The binder covers a largely hydrophobic, mostly helical surface of a bacteriocin immunity protein from Eubacteriales, with charged side chains and short loops around its rim. It is a 92-residue minibinder whose first helix lies along this surface, while its second and third helices and the loop between them cover the adjoining edge.

Target sequence: MNNSTWKSDPRLHAMDASKIALLASFADELASTPENERMRAFLNLNQKLQKESISFSADEKELLFDVLCESLSPPERQKAEMIRRLAGRLR

Starting binder: SEEEEEELKIIFIPILFIVFAIQELKEAAESGEEISPEEIREIERFIKNSIRNFAPYASPDVLKEVNEQVDKLFRKLYKKGEEEEDEEEEEE

Here is the predicted structure of the unmutated complex.
Amino acid sequence: MNNSTWKSDPRLHAMDASKIALLASFADELASTPENERMRAFLNLNQKLQKESISFSADEKELLFDVLCESLSPPERQKAEMIRRLAGRLR
Amino acid sequence: SEEEEEELKIIFIPILFIVFAIQELKEAAESGEEISPEEIREIERFIKNSIRNFAPYASPDVLKEVNEQVDKLFRKLYKKGEEEEDEEEEEE
Repeated sequence: MNNSTWKSDPRLHAMDASKIALLASFADELASTPENERMRAFLNLNQKLQKESISFSADEKELLFDVLCESLSPPERQKAEMIRRLAGRLR
Repeated sequence: SEEEEEELKIIFIPILFIVFAIQELKEAAESGEEISPEEIREIERFIKNSIRNFAPYASPDVLKEVNEQVDKLFRKLYKKGEEEEDEEEEEE
């Protein structure tokens, strides 16, 4: 439900619709997967990006972070920001 | 349940950005951008520590498979760096 709200955020119009569909599919996979198998979605997403040569620009990653994290509670947002900060060490 | 849906949000975003970090590292290596082995190791450690925090969302077998795929990915990244610095580091 909360993930569905991000799909219609007008800021995402700057991003390719196929990339939005990919992320929506990833979110649907998590929702339909048993709790102890959800990390398999990581394997599937990573593999699909490689196979289809899909990449997200730095601007697209920042846009997604802003959109997705707006709906998080403050504690969850802090966790996500920590991950983003560490991942962004690649410049 | 509602708690389950909230946990899906919590896992969705971190997994996505771990994947983004992996992609960014691969793209930098493919473009010929020089990334120090130290930086690569720091990112690898960050990703592995993040994955460890997802233990509730992975059976032991799934977690092992995830870690193996991450190891394979970083081995490829180190191998690409080795090929460029293989016995000859003059192009760096």

All structures here are computed, and designs are judged by their predicted interfaces, not by measured affinity. Each variant is compared with the baseline, the best design up to that point. Substitutions are always in the binder, and several are made together, so their individual effects can only be inferred.

The first variant combines F17Y and Q23M in the first helix with Y57W in the loop. F17 rests on target L64 and F65, Q23 hydrogen-bonds to the backbone of target I54, and Y57 makes backbone hydrogen bonds with target R38 and M39. The variant ranks lower. Y17 shifts toward target I83 and R84, and both sets of hydrogen bonds disappear, a loss that the new packing apparently does not repay.

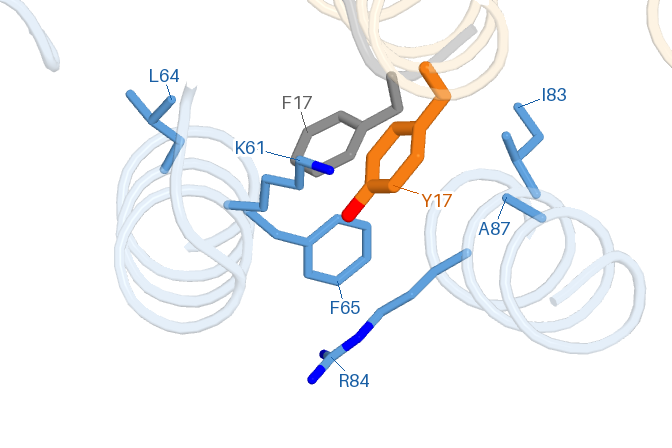
F17Y near target L64, F65, I83 and R84, with the old side chain gray, the new one orange and target residues blue. Dashes in these pictures mark polar contacts in a single prediction; the text goes by what most predictions agree on, which may be fewer bonds.

I15V and Q69N each shorten a side chain, one lying against target F26, M39 and F42, the other against target L43. Predicted affinity is lower. N69 keeps its contact, but V15 no longer reaches target M39, suggesting that valine underfills this hydrophobic site.

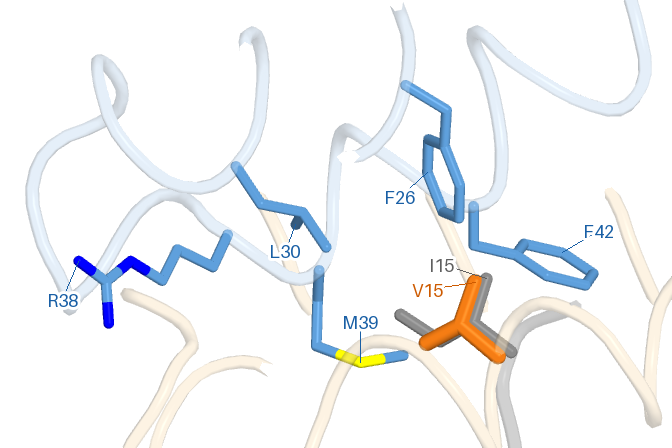
I15V beside target F26, M39 and F42.

F46D and Y57N remove two aromatic rings. F46, in the second helix, covers target I83, L86 and A87, while Y57 lies against target E35 and R38. The ranking is essentially unchanged, and the baseline stays. D46 forms a salt bridge with target R89 and N57 a hydrogen bond with target E35, which may offset the lost packing and backbone bonds.

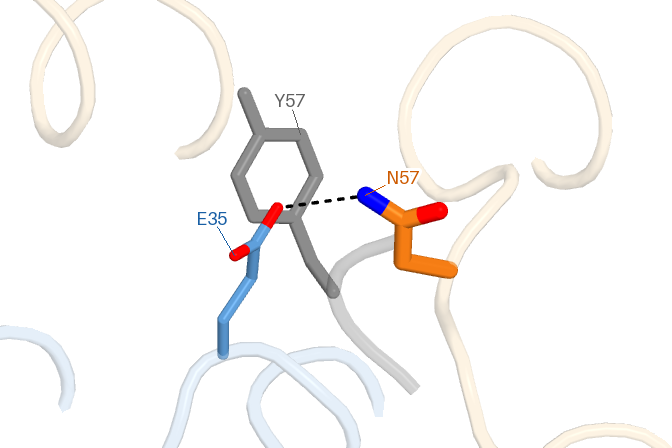
Y57N near target E35, with the old binder laid onto the new pose.

L16Y alters a leucine touching target L23, and E27G removes a hydrogen bond to target S55. This pair is predicted to bind far worse, and no reliable pose emerges. Tyrosine may be too large and polar for the leucine's site, and glycine tends to destabilize helices.

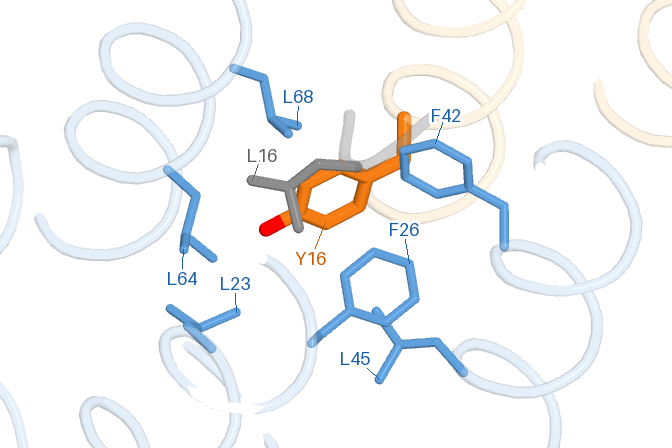
L16Y with target L23, F26, F42 and L64.

The next variant carries P56A, E65H and V66A. P56 only grazes the target, whereas in the third helix E65 forms a salt bridge with target R40 and V66 sits against target M39, F42 and L43. It underperforms badly in silico. The complex cannot be modelled with confidence, though losing both a charge pair and hydrophobic bulk is a plausible cause.

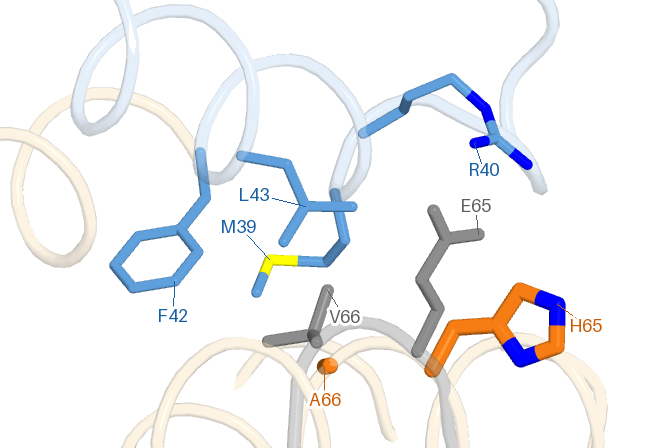
V66A and E65H near target M39, R40, F42 and L43, with the variant laid onto the earlier design's pose.

F46D returns, again removing the ring from target I83, L86 and A87, now with I10R and K26R, whose original residues touch target E76 and Q50, respectively. The variant ranks higher and becomes the baseline. Both arginines keep those partners, D46 touches only target L86, and binder I47 now meets that leucine too. Arginine may suit the acidic target E76 better than isoleucine does, although no salt bridge appears and the contacts leave the gain largely unexplained.

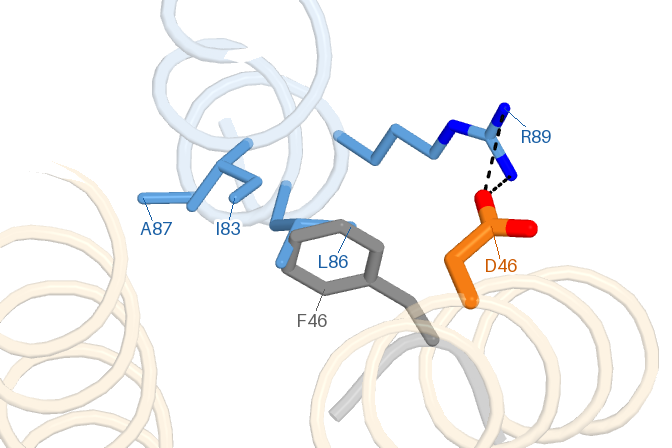
F46D beside target I83, L86, A87 and R89.

I18Y, A58I and S59H introduce larger side chains. I18 touches target F42, A58 touches target M39, both loop residues bond to the backbone of target N36, and S59 also hydrogen-bonds to target E37. Predicted affinity is much lower. Y18 trades target F42 for I83, I58 loses its backbone bond, and H59 loses the bond to target E37. The added bulk probably disturbs a close fit.

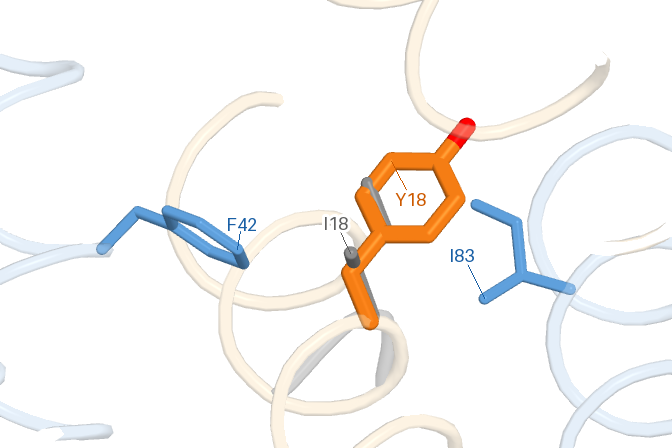
I18Y with target F42 and I83.

K9M, F20Y and Y57W change a lysine hydrogen-bonded to target S71, a ring set among target F56, K61 and L64, and the loop tyrosine at target R38 and M39. The design ranks far lower and has no dependable pose. Methionine cannot replace lysine's hydrogen bond, and a hydroxyl at position 20 may be costly to bury.

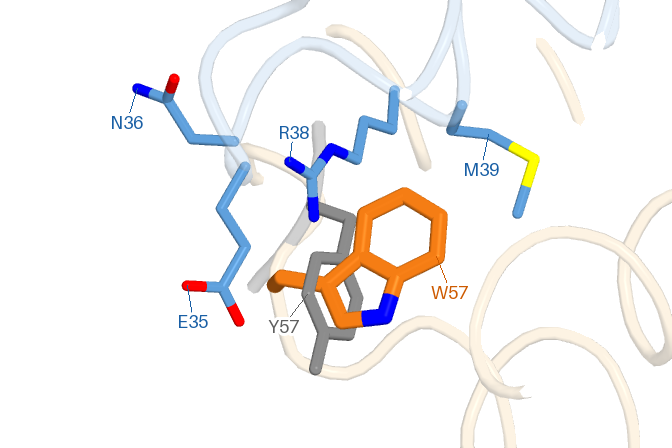
Y57W with target E35, N36, R38 and M39.

L16T and V62A trim residues that lie against target L23 and F26 and against target M39 and R40, respectively. The result is predicted to bind much worse. T16 hardly reaches its partners and A62 retains only target M39, so both sites are probably underfilled.

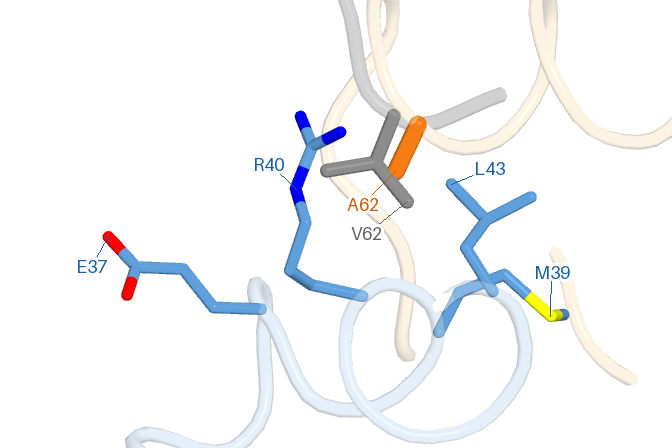
V62A near target M39 and R40.

R26S, S59N and E65Y replace polar residues that contact target Q50, target N36 and E37, and target L43, in that order. The ranking falls steeply. S26 has no stable partner, N59 keeps the backbone bond but loses target E37, and Y65 still touches target L43. The lost contacts at the rim are a likely contributor.

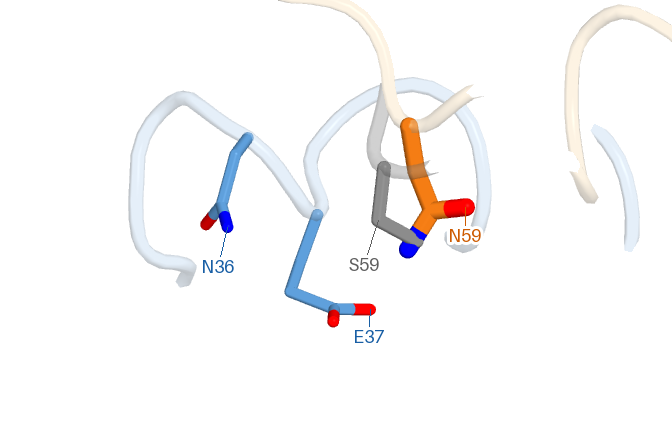
S59N beside target N36 and E37.

I22F and I43L exchange hydrophobic residues that rest on target F42 and L90, respectively. The pair outperforms the baseline in silico and is carried forward. L43 of the binder keeps its partner, while F22 spans target F42 and N46, and binder Q23 now hydrogen-bonds to target S55 and the F56 backbone instead of I54. The larger ring may cover this patch more fully.

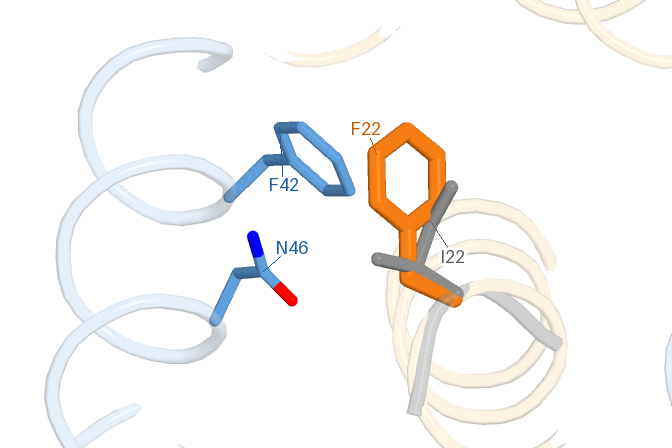
I22F with target F42 and N46.

I15L, F17L and E24K all fall in the first helix. I15 touches target F26, M39 and F42, F17 touches target L64, F65 and R84, and E24 forms a salt bridge with target K61. Predicted affinity is higher, and all three are retained. L15 gives up target F26, L17 exchanges target L64 for A80 and I83, and K24 hydrogen-bonds to the backbone of target A87 and L90. Lysine suits the carbonyls exposed at a helix end, and closer contact with this end of the target may outweigh the lost salt bridge.

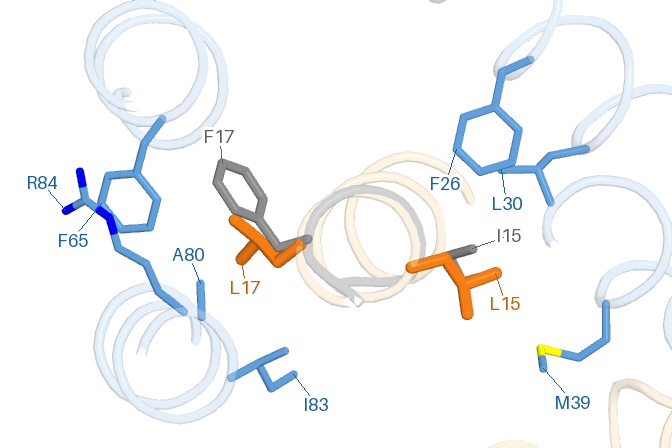
F17L and I15L among target F26, M39, F65, A80, I83 and R84.

In R10I, P56E and V62L, the first two original residues only brush the target, at E76 and at E35 and N36, while V62 lies against target M39 and R40. The variant ranks about level and is not kept. I10 has no lasting contact, L62 adds target E37, and E56 approaches the like-charged target E35. These effects may cancel, and arginine at position 10 appears dispensable here.

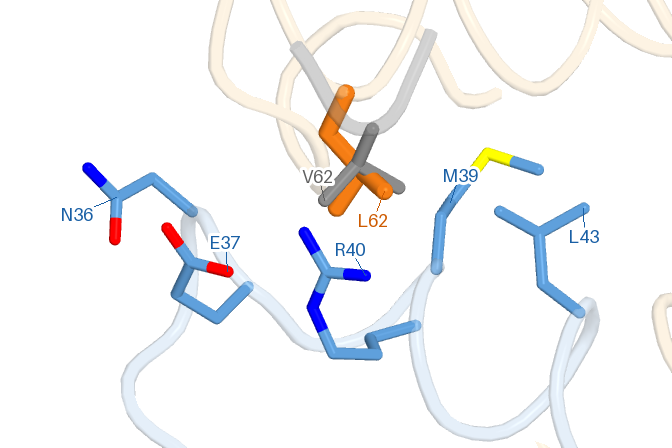
V62L near target E37, M39 and R40.

R10P, I18A and S59A affect the light contact with target E76, the packing against target F42 and I83, and the hydrogen bond to target E37. The design underperforms in silico. P10 touches target E76, but A18 loses target I83 and A59 keeps only its backbone bond. A cavity at position 18, the missing hydroxyl or a proline-strained helix could each contribute.

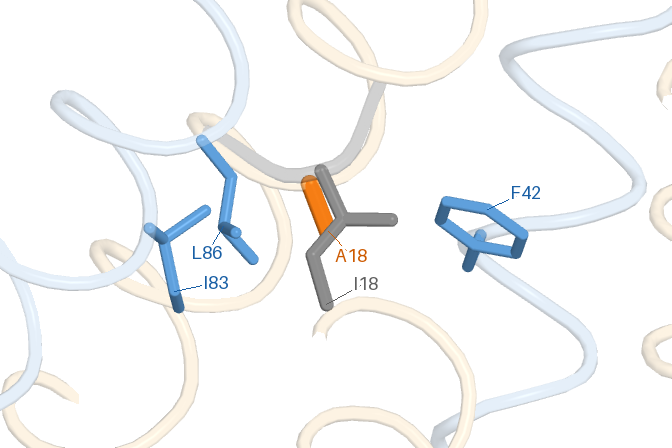
I18A with target F42, I83 and L86.

N53S changes a residue with no consistent target contact, while Y57N and S59A alter the loop's attachment to target E35 through M39. Predicted affinity drops sharply. S53 and N57 scarcely touch the target, and the backbone bonds at position 57 and the bond to target E37 are gone. Y57N was tolerated earlier, when it bonded to target E35, so weakening both loop anchors together may be the difficulty.

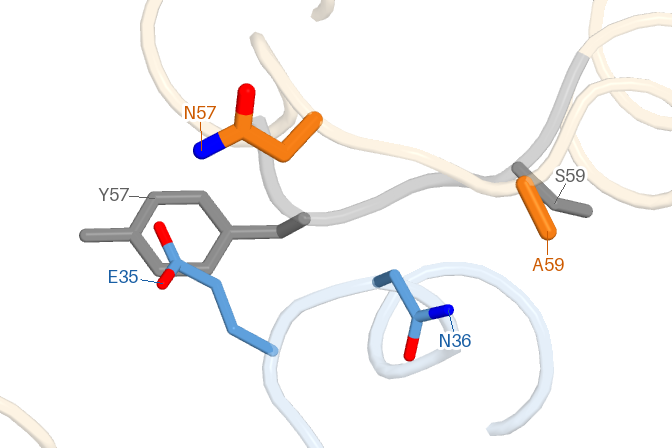
Y57N and S59A near target E35 and N36, with the old binder laid onto the new pose.

P14M, L16F and E65Y replace residues touching target I83, L23 and L43, respectively, with E65 also paired to target R40. This variant ranks much lower. M14 moves to target E76, F16 leaves target L23 for F42 and L64, and Y65 loses the salt bridge. Together with the tyrosine and threonine variants, this suggests that position 16 is sensitive to side-chain shape.

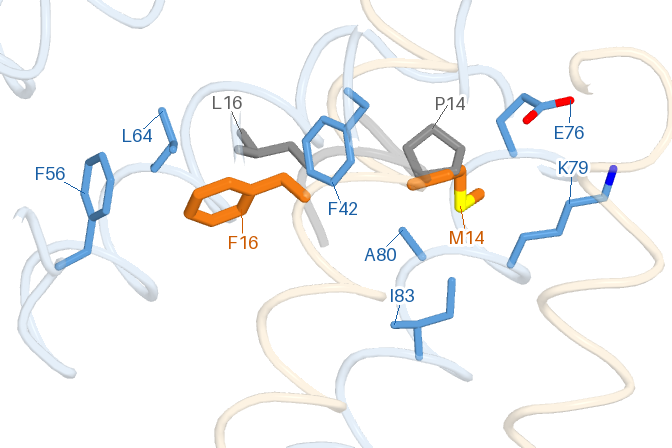
L16F and P14M with target F42, L64, E76 and I83.

P14L and I18L change the proline on target I83 and the isoleucine between target F42 and I83. The design is predicted to bind better and becomes the baseline. L14 reaches target K79, A80 and I83, L18 keeps target F42, and binder L15 regains target F26. Leucine may both regularize the helix and fill the space beside target I83, a residue that methionine at position 14 did not contact.

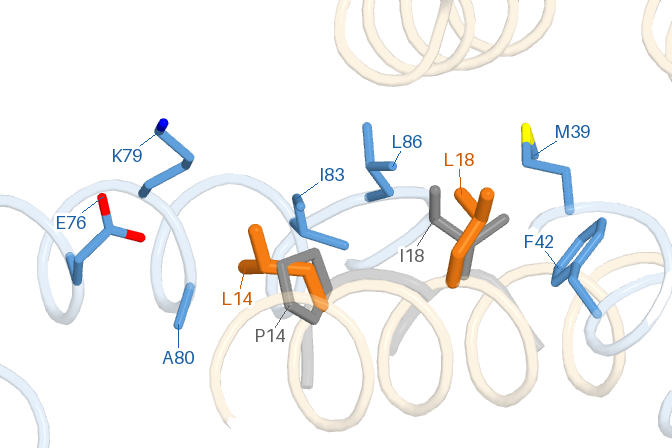
I18L and P14L with target F42, K79, A80 and I83.

K9R alters the lysine bonded to target S71, and N67E a residue with no persistent target contact. The ranking barely moves, so neither is adopted. R9 keeps the bond and adds one to the backbone of target L68, while E67 stays clear of the target. An extra hydrogen bond at the rim may gain little against competing water.

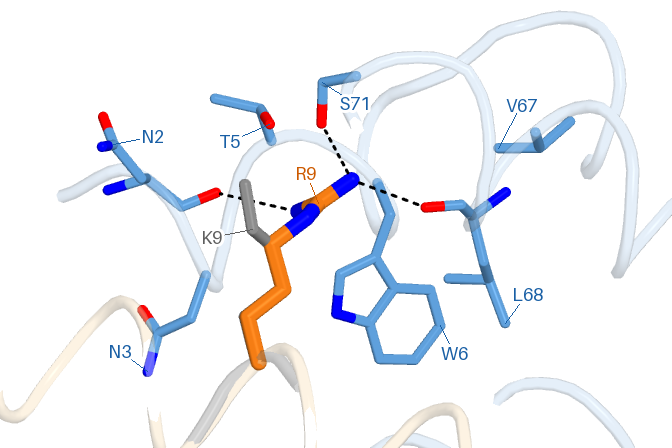
K9R near target L68 and S71.

The best design carries I10R, P14L, I15L, F17L, I18L, I22F, E24K, K26R, I43L and F46D. It ranks far above the starting binder, and its interface is predicted with confidence.

Final binder: SEEEEEELKRIFILLLLLVFAFQKLREAAESGEEISPEEIRELERDIKNSIRNFAPYASPDVLKEVNEQVDKLFRKLYKKGEEEEDEEEEEE

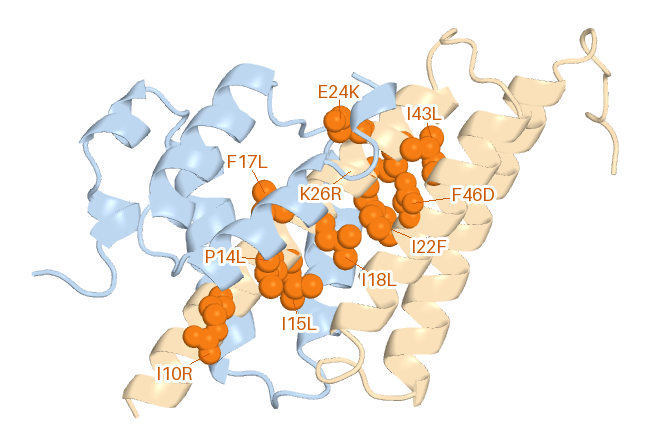
The final complex, with the target pale blue, the binder pale orange and side chains that differ from the start as orange spheres.

Against this target, the predictions favor a closely fitted hydrophobic first helix. Binder F12 and F20 supply rings for the patches around target F26 and F56, and F22 covers target F42 and N46. Leucines at binder positions 14 to 18 meet target L23, M39, F42, F65, A80 and I83. Toward the target's C-terminus, the favored design places lysine at position 24 and leucine at 43, and needs no ring at 46.

At the rim, the predictions favor keeping binder Y57 and S59 bonded to the target's N36 to M39 stretch, side chains of at least valine size at 62 and 66 against target M39, E65 opposite target R40, and hydrogen-bond donors at 9 and 26. They disfavor small or aromatic residues at 16 and 18, a shortened side chain at 15, and weakening both loop anchors at once, although each of these preferences is inferred from substitutions made in combination.